The target was platelet-activating factor acetylhydrolase IB subunit beta-like, from psyllids (Psyllidae), and the sequence used may be just one domain of it.

Target sequence: MSQHEQHLLLAKESEPDVIFIGDTVLNYLGQTQTWRELFEPLHCINFSIGFEKIQNTLWRIEDGILDNIKPKVVVILVGSNNVSDSPENIADGIIELVRVVQSKLPSAYIVLTELLPRGRNRNPLWEKFFAVNKLLK

The binder was a nanobody, numbered here sequentially along its chain and not by an antibody scheme.

Starting sequence: QVQLQESGGGLVQPGGSLRLSCAASGTDIKDSYNGWYRQAPGKERELVASIFTRGSTYYAESVEGRFTISRDNVKNTLYLQMNSLKPEDTAMYYCRDSYNGSWGQGTQVTVSS

A model of the two together, with the target as the first chain:
């Protein structure tokens, strides 16, 4: 059973107050002891899948992971793997994802997290993510 | 009622080109994001290309640089220009309108010498 299929089943059987939608960064958070001790008891579910690009995350939302839940808060961090895309395209994709989430969960409060730097030193990817974060304001 | 009708598939030699069309009715494609998907025999349906409401485009790695998604909002039609076609591009190609969750009937693309 794929991770997406597991998330679809979880969504049908759960009433989360908070969900996390993301890629590699949020997926790793969900594997930590901190997640198990602090977030799971607060009815948080992590629907993140590592290595996804924005378009893959959008497809999963369309396939129904949000259809049977009514969370109060949605935390979104996507776009970190869209490294070949322009800052404008990344920002547009994030905006599209937020719009789709708002449409499916109109009462939820959306927390859009800024893209985080990757790599040890300042590099072109840091500049790209800084540009994306500026466009999202 | 939303309807999507694909056309433009066919048999083509490796290295050739095809242009797929998806005529939409019952919805405005400019108000949604749209995609082309494909399914080869014995494989799962996969995303090929997407175009977002604001016009930004995304491609699968296997087709990047060779395929171009576009749309004509006046004709309410989604396109996929496929260049440098390879035998592994052989599949049934479907368009999708994401806000309505609608699929077309598909158009067959066969790349064979």
């Amino acid at each position: 059973m794929s991770q997406h299929e597991q998330h679809l089943l979880l969504a049908k059987e759960s009433e989360p107050d908070v969900i996390f939608i993301g890629d590699t960064v949020l997926n790793y958070l969900g594997q930590t002891q901190t997640w198990r001790e602090l977030f799971e008891p607060l009815h948080c579910i992590n629907f993140s899948i590592g290595f996804e690009k924005i378009q893959n995350t959008l497809w999963r939302i369309e396939d129904g992971i949000l259809d049977n839940i009514k969370p109060k808060v949605v935390v979104i961090l996507v776009g970190s793997n869209n490294v070949s895309d322009s800052p404008e395209n990344i920002a547009d994709g994030i905006i599209e994802l937020v719009r789709v989430v708002q449409s499916k969960l109109p009462s939820a409060y959306i927390v859009l997290t800024e893209l985080l730097p990757r790599g040890r030193n300042r590099n072109p990817l840091w500049e790209k993510f800084f540009a994306v974060n500026k466009l999202l304001k | 009622q939303v309807q999507l009708q694909e056309s433009g598939g066919g048999l083509v030699q490796p290295g050739g080109s095809l242009r797929l069309s998806c005529a939409a009715s019952g919805t405005d494609i400019k108000d949604s994001y749209n995609g082309w998907y494909r399914q080869a025999p014995g494989k799962e349906r996969e995303l090929v290309a997407s175009i977002f409401t604001r016009g930004s485009t995304y491609y699968a790695e296997s087709v990047e640089g060779r395929f171009t998604i576009s749309r004509d909002n006046v004709k309410n039609t989604l396109y996929l220009q496929m260049n440098s076609l390879k035998p592994e591009d052989t599949a049934m190609y479907y368009c999708r309108d994401s806000y309505n969750g609608s699929w077309g009937q598909g158009t067959q693309v066969t790349v064979s010498s």

The site was mostly helical, taking in target residues from Ile54 to Asp63 and from Asn89 to Arg99, along with nearby loops. Every structure was modelled, and every effect on binding came from a computed score, not an experiment. Each mutant was compared with the parent sequence, meaning the best design up to that point.

## Mutant 1: Y58F

Y58F removed a hydroxyl from the binder's CDR2. Tyr58 had no assignable contacts, because the starting nanobody could not be placed reliably on the target. Computed binding went up. Phe58 lay against the target's Gln55, Asp85, Asn89 and Gly93, which suggested that this patch suited a plain aromatic ring, with no hydroxyl to satisfy. The mutant became the parent sequence.

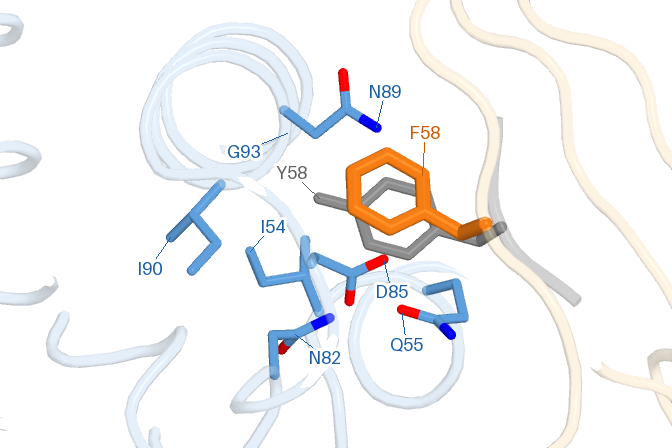
Y58F near target Gln55, Asp85, Asn89 and Gly93, with the old side chain gray, the new one orange and target residues blue. Here and below, any dashes link polar atoms that lie close in one sampled model; the discussion ignores those that don't recur across predictions.

## Mutant 2: D31N

D31N neutralized the binder's Asp31, a CDR1 residue with no consistent target contact. The score was essentially unchanged. Asn31 also stayed clear of the target, so charge probably mattered little here. The backbone of binder Tyr59 gained a hydrogen bond to target Gln55, but the mutation was not kept.

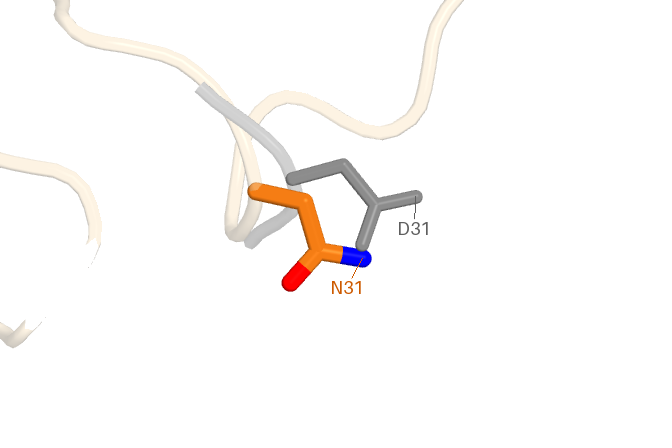
D31N, with no target residue near enough to draw.

## Mutant 3: Y99I

In CDR3, Y99I replaced the binder's Tyr99, which had no lasting hold on the target. Predicted binding stayed about level. Isoleucine found no steady partner either, and the parent sequence stood.

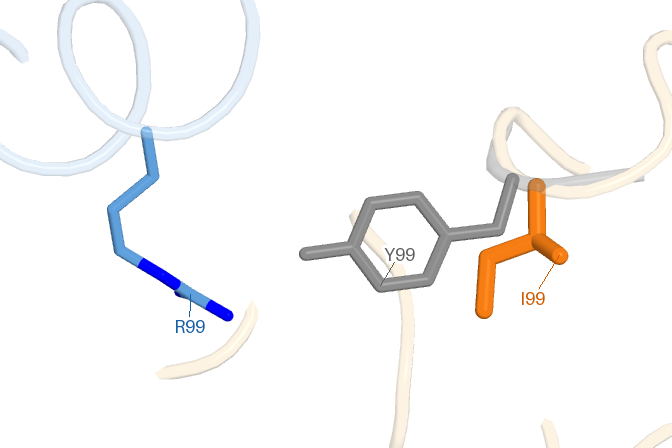
Y99I beside target Arg99.

## Mutant 4: G55I

G55I put a branched side chain on the binder's Gly55, a CDR2 residue that just brushed target Asp92. Computed binding fell sharply, and the model no longer settled on a placement. Glycine allows backbone angles that other residues resist, and the loop may have needed them.

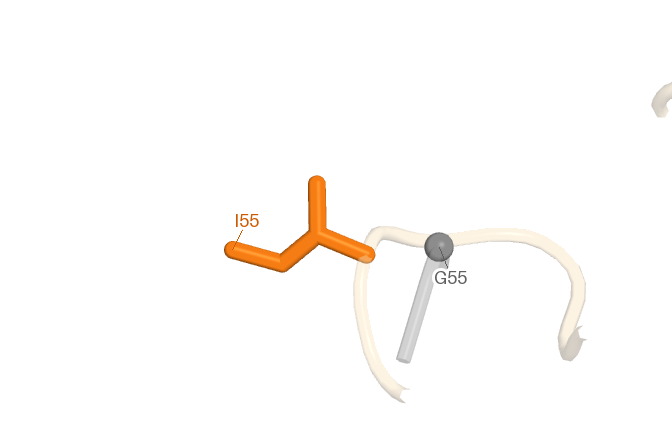
G55I laid onto the parent's pose, with no target residue in drawing range.

## Mutant 5: S56H

The binder's Ser56, in CDR2, rested against target Asn89 and Asp92 and hydrogen-bonded to both. S56H replaced it with a ring. This mutant was far inferior by the score and had no dependable binding mode. Histidine was probably too bulky so close to the helix.

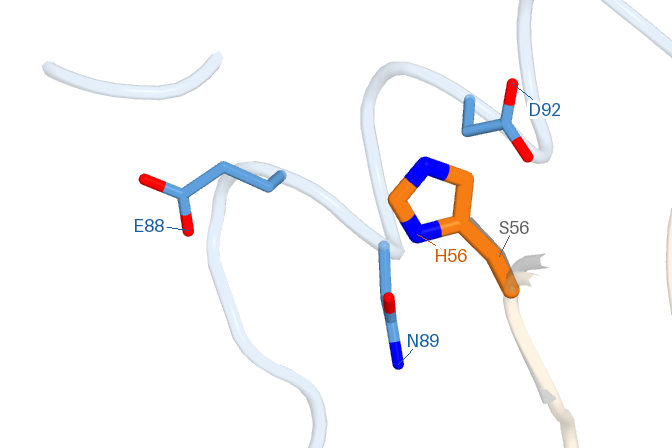
S56H laid onto the parent's pose, near target Glu88, Asn89 and Asp92.

## Mutant 6: G55Y

G55Y placed an aromatic residue at binder position 55, where glycine grazed target Asp92. It was predicted to weaken binding greatly, and the docking became uncertain. Two differently shaped side chains had now fared alike, consistent with a loop that relied on glycine.

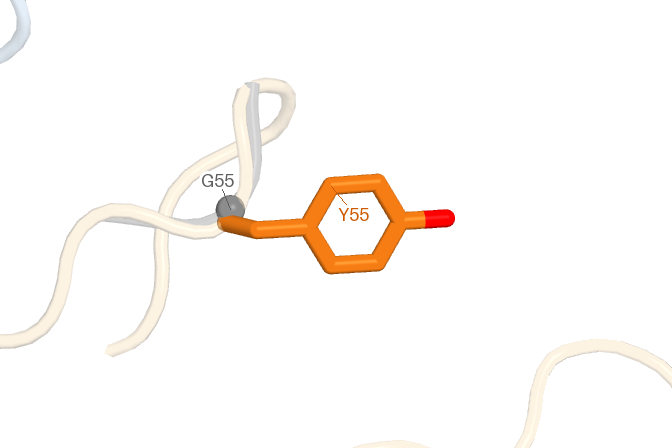
G55Y, with no target residue close enough to show.

## Mutant 7: F52H

The binder's Phe52, in CDR2, sat against target Ile54, Leu58, Gly93 and Glu96. F52H made its ring smaller and more polar. Computed binding went down, and no trustworthy placement emerged. Histidine was likely a poorer match for the greasy Ile54 and Leu58.

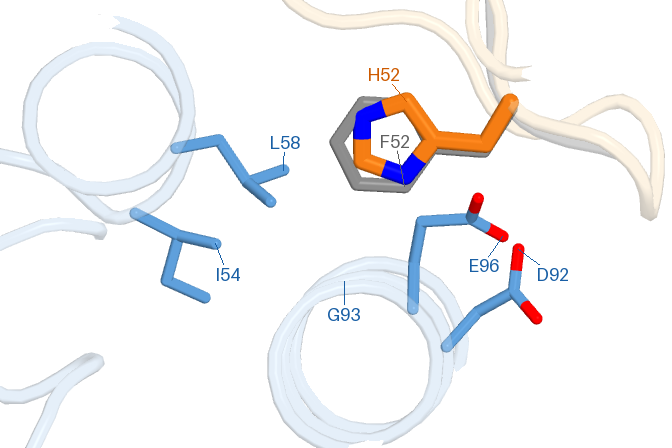
F52H among target Ile54, Leu58, Gly93 and Glu96.

## Mutant 8: F52Q

F52Q put a flexible amide on that same patch in place of the binder's Phe52. The mutant was inferior by the score. Gln52 only skimmed target Leu58 and Glu96, and binder Thr53 lost its packing against Glu96. Binder Phe58 reached target Ile54 and the Tyr59 backbone bonded to target Gln55, but these gains apparently could not replace the ring.

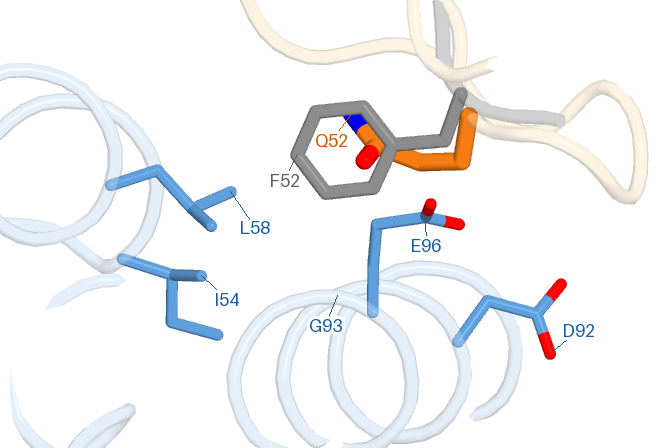
F52Q among target Ile54, Leu58, Gly93 and Glu96.

## Mutant 9: S56R

S56R exchanged the binder's Ser56, hydrogen-bonded to target Asn89 and Asp92, for a long, positive side chain. Computed binding dropped steeply, leaving no convincing arrangement of the two proteins. Arginine could in principle have paired with Asp92, but as with histidine, size probably counted against it.

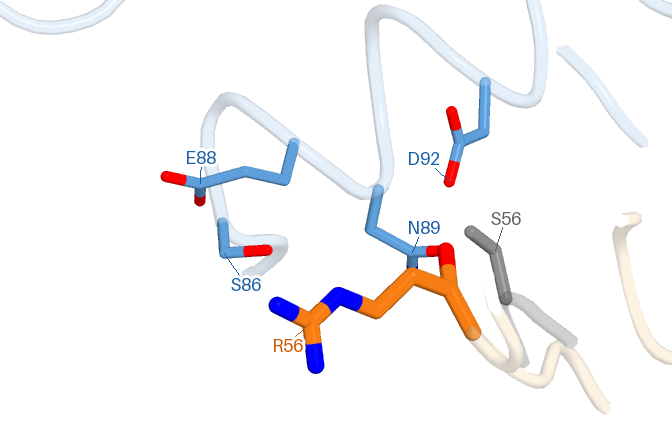
S56R near target Ser86, Glu88, Asn89 and Asp92.

## Mutant 10: S56N

S56N offered target Asn89 and Asp92 a short amide in place of the binder's serine. It was predicted to strengthen binding. Binder Asn56 touched Asn89, Asp92 and Gly93 only lightly, without serine's hydrogen bonds. Meanwhile, the backbone of binder Tyr59 gained hydrogen bonds to target Lys53 and Gln55, and binder Glu64 lost one to target Ser84. A compact polar residue may have let the neighboring strand settle better. This became the parent sequence.

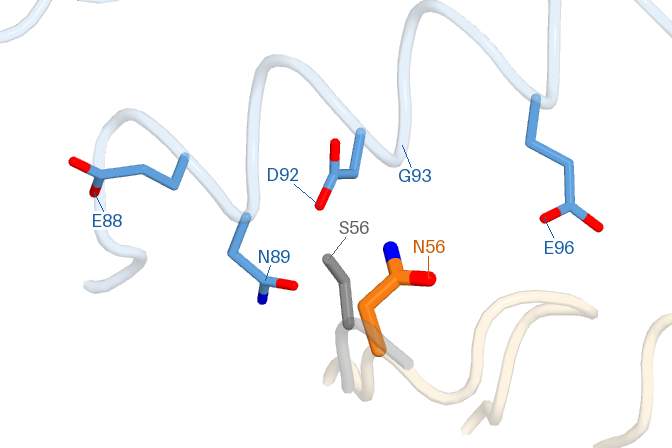
S56N near target Asn89, Asp92 and Gly93.

## Mutant 11: N34L

N34L made a CDR1 position hydrophobic, replacing the binder's Asn34, which had no regular target contact. The mutant proved far inferior by the score and could not be docked with confidence. Interface contacts did not explain this; the asparagine may have supported the nanobody's own structure.

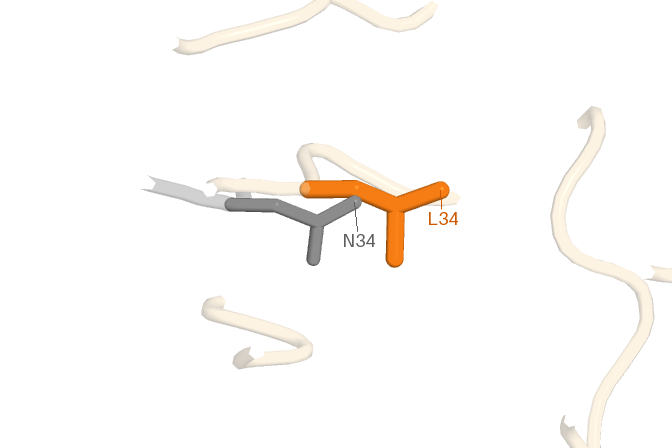
N34L, with no target residue near enough to appear.

## Mutant 12: F52V

F52V shrank the binder's Phe52, which by now covered target Ile54, Gln55, Leu58, Gly93 and Glu96. Computed binding went down a long way. Val52 reached only Glu96. Binder Thr53 lost its packing and backbone hydrogen bond with Glu96, and Tyr59 lost its bond to target Lys53. Binder Asn56 gained a hydrogen bond and packing with target Asn89, while binder Glu44 came near the like-charged target Glu5. Taken with histidine and glutamine, valine suggested that this position needed both size and hydrophobicity.

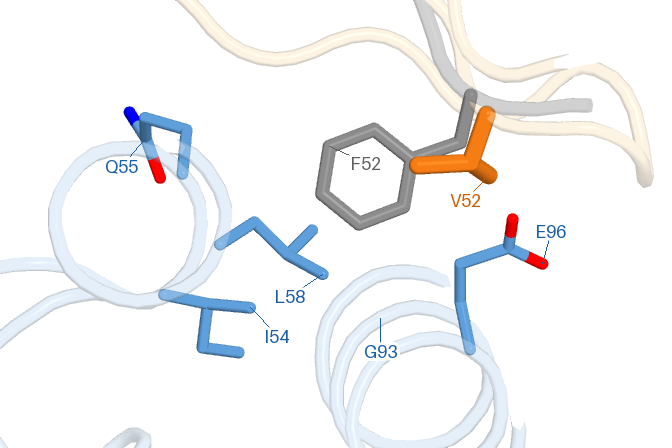
F52V near target Ile54, Gln55, Leu58, Gly93 and Glu96.

## Mutant 13: S50K

S50K introduced a long, charged side chain at the binder's Ser50, a CDR2 residue in faint contact with target Gln55. A large weakening of binding was predicted, and the placement became unreliable. There was probably too little room for lysine.

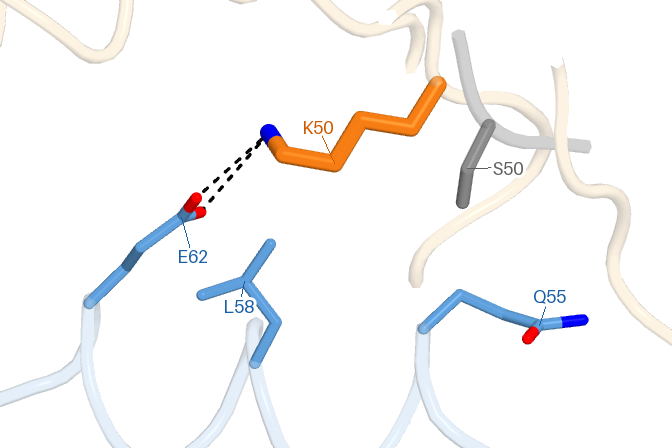
S50K near target Gln55, Leu58 and Glu62.

## Mutant 14: Y33L

The binder's Tyr33, in CDR1, leaned on target Leu58 and Trp59 and hydrogen-bonded to the backbone of Gln55. Y33L made it smaller and aliphatic. The mutant was superior by the score. Leu33 gave up the hydrogen bond but kept both hydrophobic partners, perhaps fitting them more comfortably. Binder Leu47 now met target Asn56, and the binder's own Asn56 hydrogen-bonded to target Asn89. Binder Thr53 lost its packing on target Glu96, and binder Arg54 its salt bridge to target Asp92. Y33L was carried into the parent sequence.

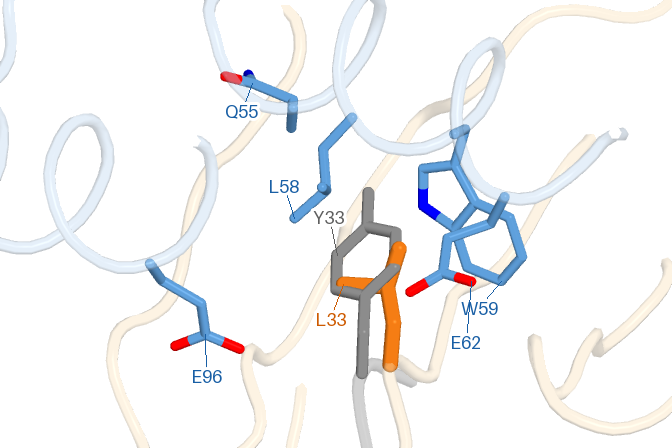
Y33L near target Gln55, Leu58 and Trp59.

## Mutant 15: S98A

S98A removed the hydroxyl of the binder's Ser98, a CDR3 residue lying against target Trp59 and Glu62. Computed binding declined heavily. Ala98 kept Glu62 but lost Trp59, and binder Leu47 lost target Asn56. In CDR2, Thr53 regained target Glu96, Arg54 regained its salt bridge to target Asp92, and binder Asn56 also met Asp92. The nanobody may have shifted toward that helix at the expense of the Trp59 side.

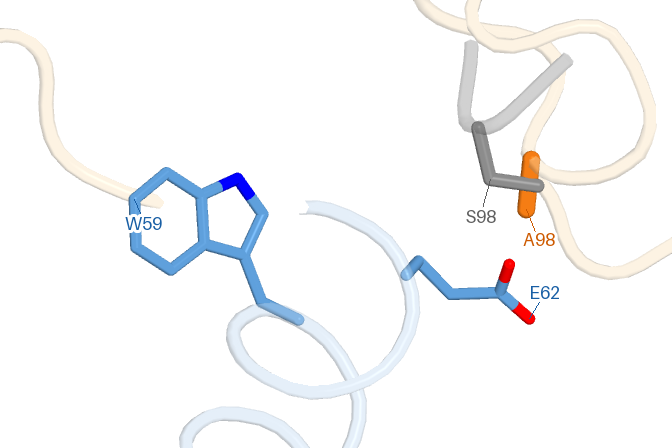
S98A beside target Trp59 and Glu62.

## Mutant 16: S50L

In the current parent sequence, the binder's Ser50 hydrogen-bonded to target Trp59. S50L substituted a larger, nonpolar residue. It was far inferior by the score, with no well-defined complex. Leucine could not make that bond, and together with lysine it pointed to a tight space.

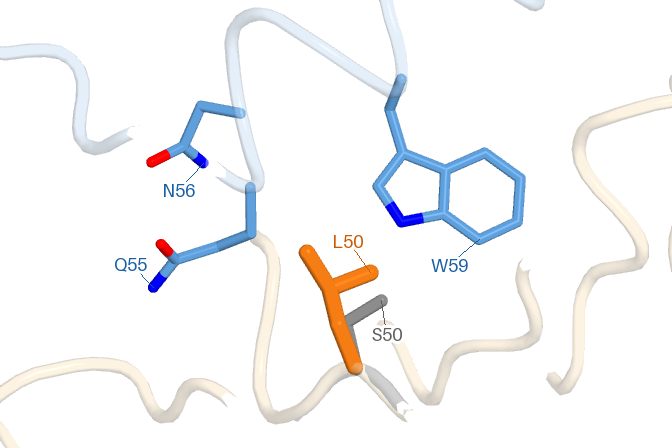
S50L laid onto the parent's pose, near target Gln55, Asn56 and Trp59.

## Mutant 17: F58N

F58N traded the binder's Phe58, spread across target Gln55, Asp85, Asn89 and Gly93, for a small amide. This was predicted to weaken binding severely, and the model lost confidence in the placement. Although these neighbors were largely polar, they seemed to favor a broad nonpolar face, which asparagine lacked and tyrosine's hydroxyl may have compromised.

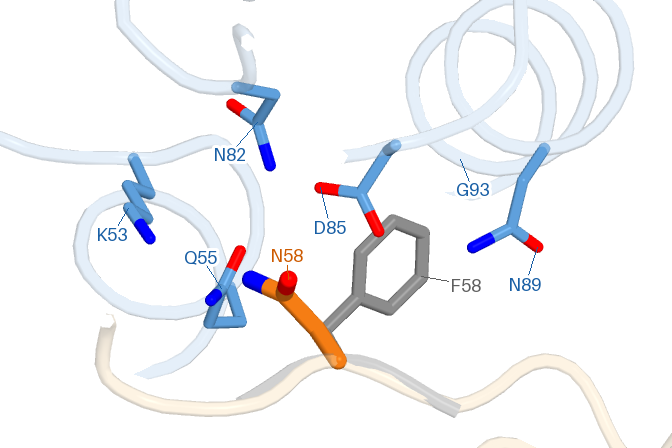
F58N laid onto the parent's pose, near target Gln55, Asp85, Asn89 and Gly93.

## What the target asked of a binder

The best design was mutant 14, carrying Y58F, S56N and Y33L. It was far superior to the start by the score, although its predicted interface was only moderately confident.

Final sequence: QVQLQESGGGLVQPGGSLRLSCAASGTDIKDSLNGWYRQAPGKERELVASIFTRGNTFYAESVEGRFTISRDNVKNTLYLQMNSLKPEDTAMYYCRDSYNGSWGQGTQVTVSS

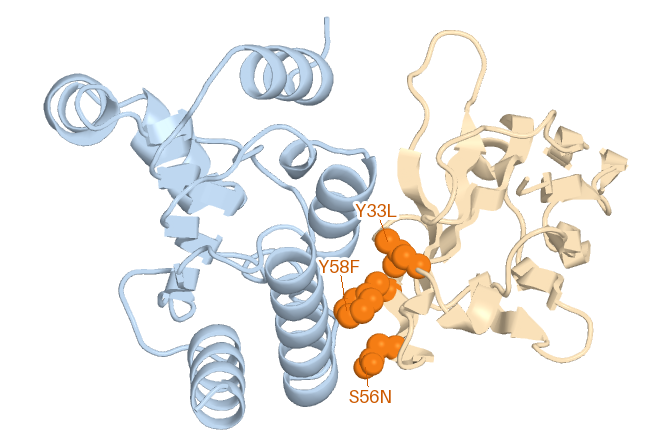
The final complex, with the target pale blue, the binder pale orange and the mutated side chains as orange spheres.

CDR2 carried much of the modelled interface. The predictions favored phenylalanine at binder position 52, over target Ile54 and Leu58, and at position 58, over target Gln55 and Asn89. They also favored glycine at binder position 55 and a compact polar residue at 56, asparagine above serine. The backbones of binder Thr53, Thr57 and Tyr59 added hydrogen bonds to the target.

Target Trp59 was the other focus. Around it, the predictions preferred leucine to tyrosine at binder position 33, and serine at 50 and 98. Binder Tyr37, Leu47 and Arg96 also lay against Trp59, with Arg96 forming a salt bridge to target Asp63, but none of these was varied.

The predictions argued against bulk at binder positions 50, 55 and 56, against smaller or more polar replacements for either phenylalanine, and against alanine at 98. Away from the target, the mutations at binder positions 31 and 99 changed little, whereas leucine at 34 was strongly disfavored, so a residue without target contacts was not necessarily free to change.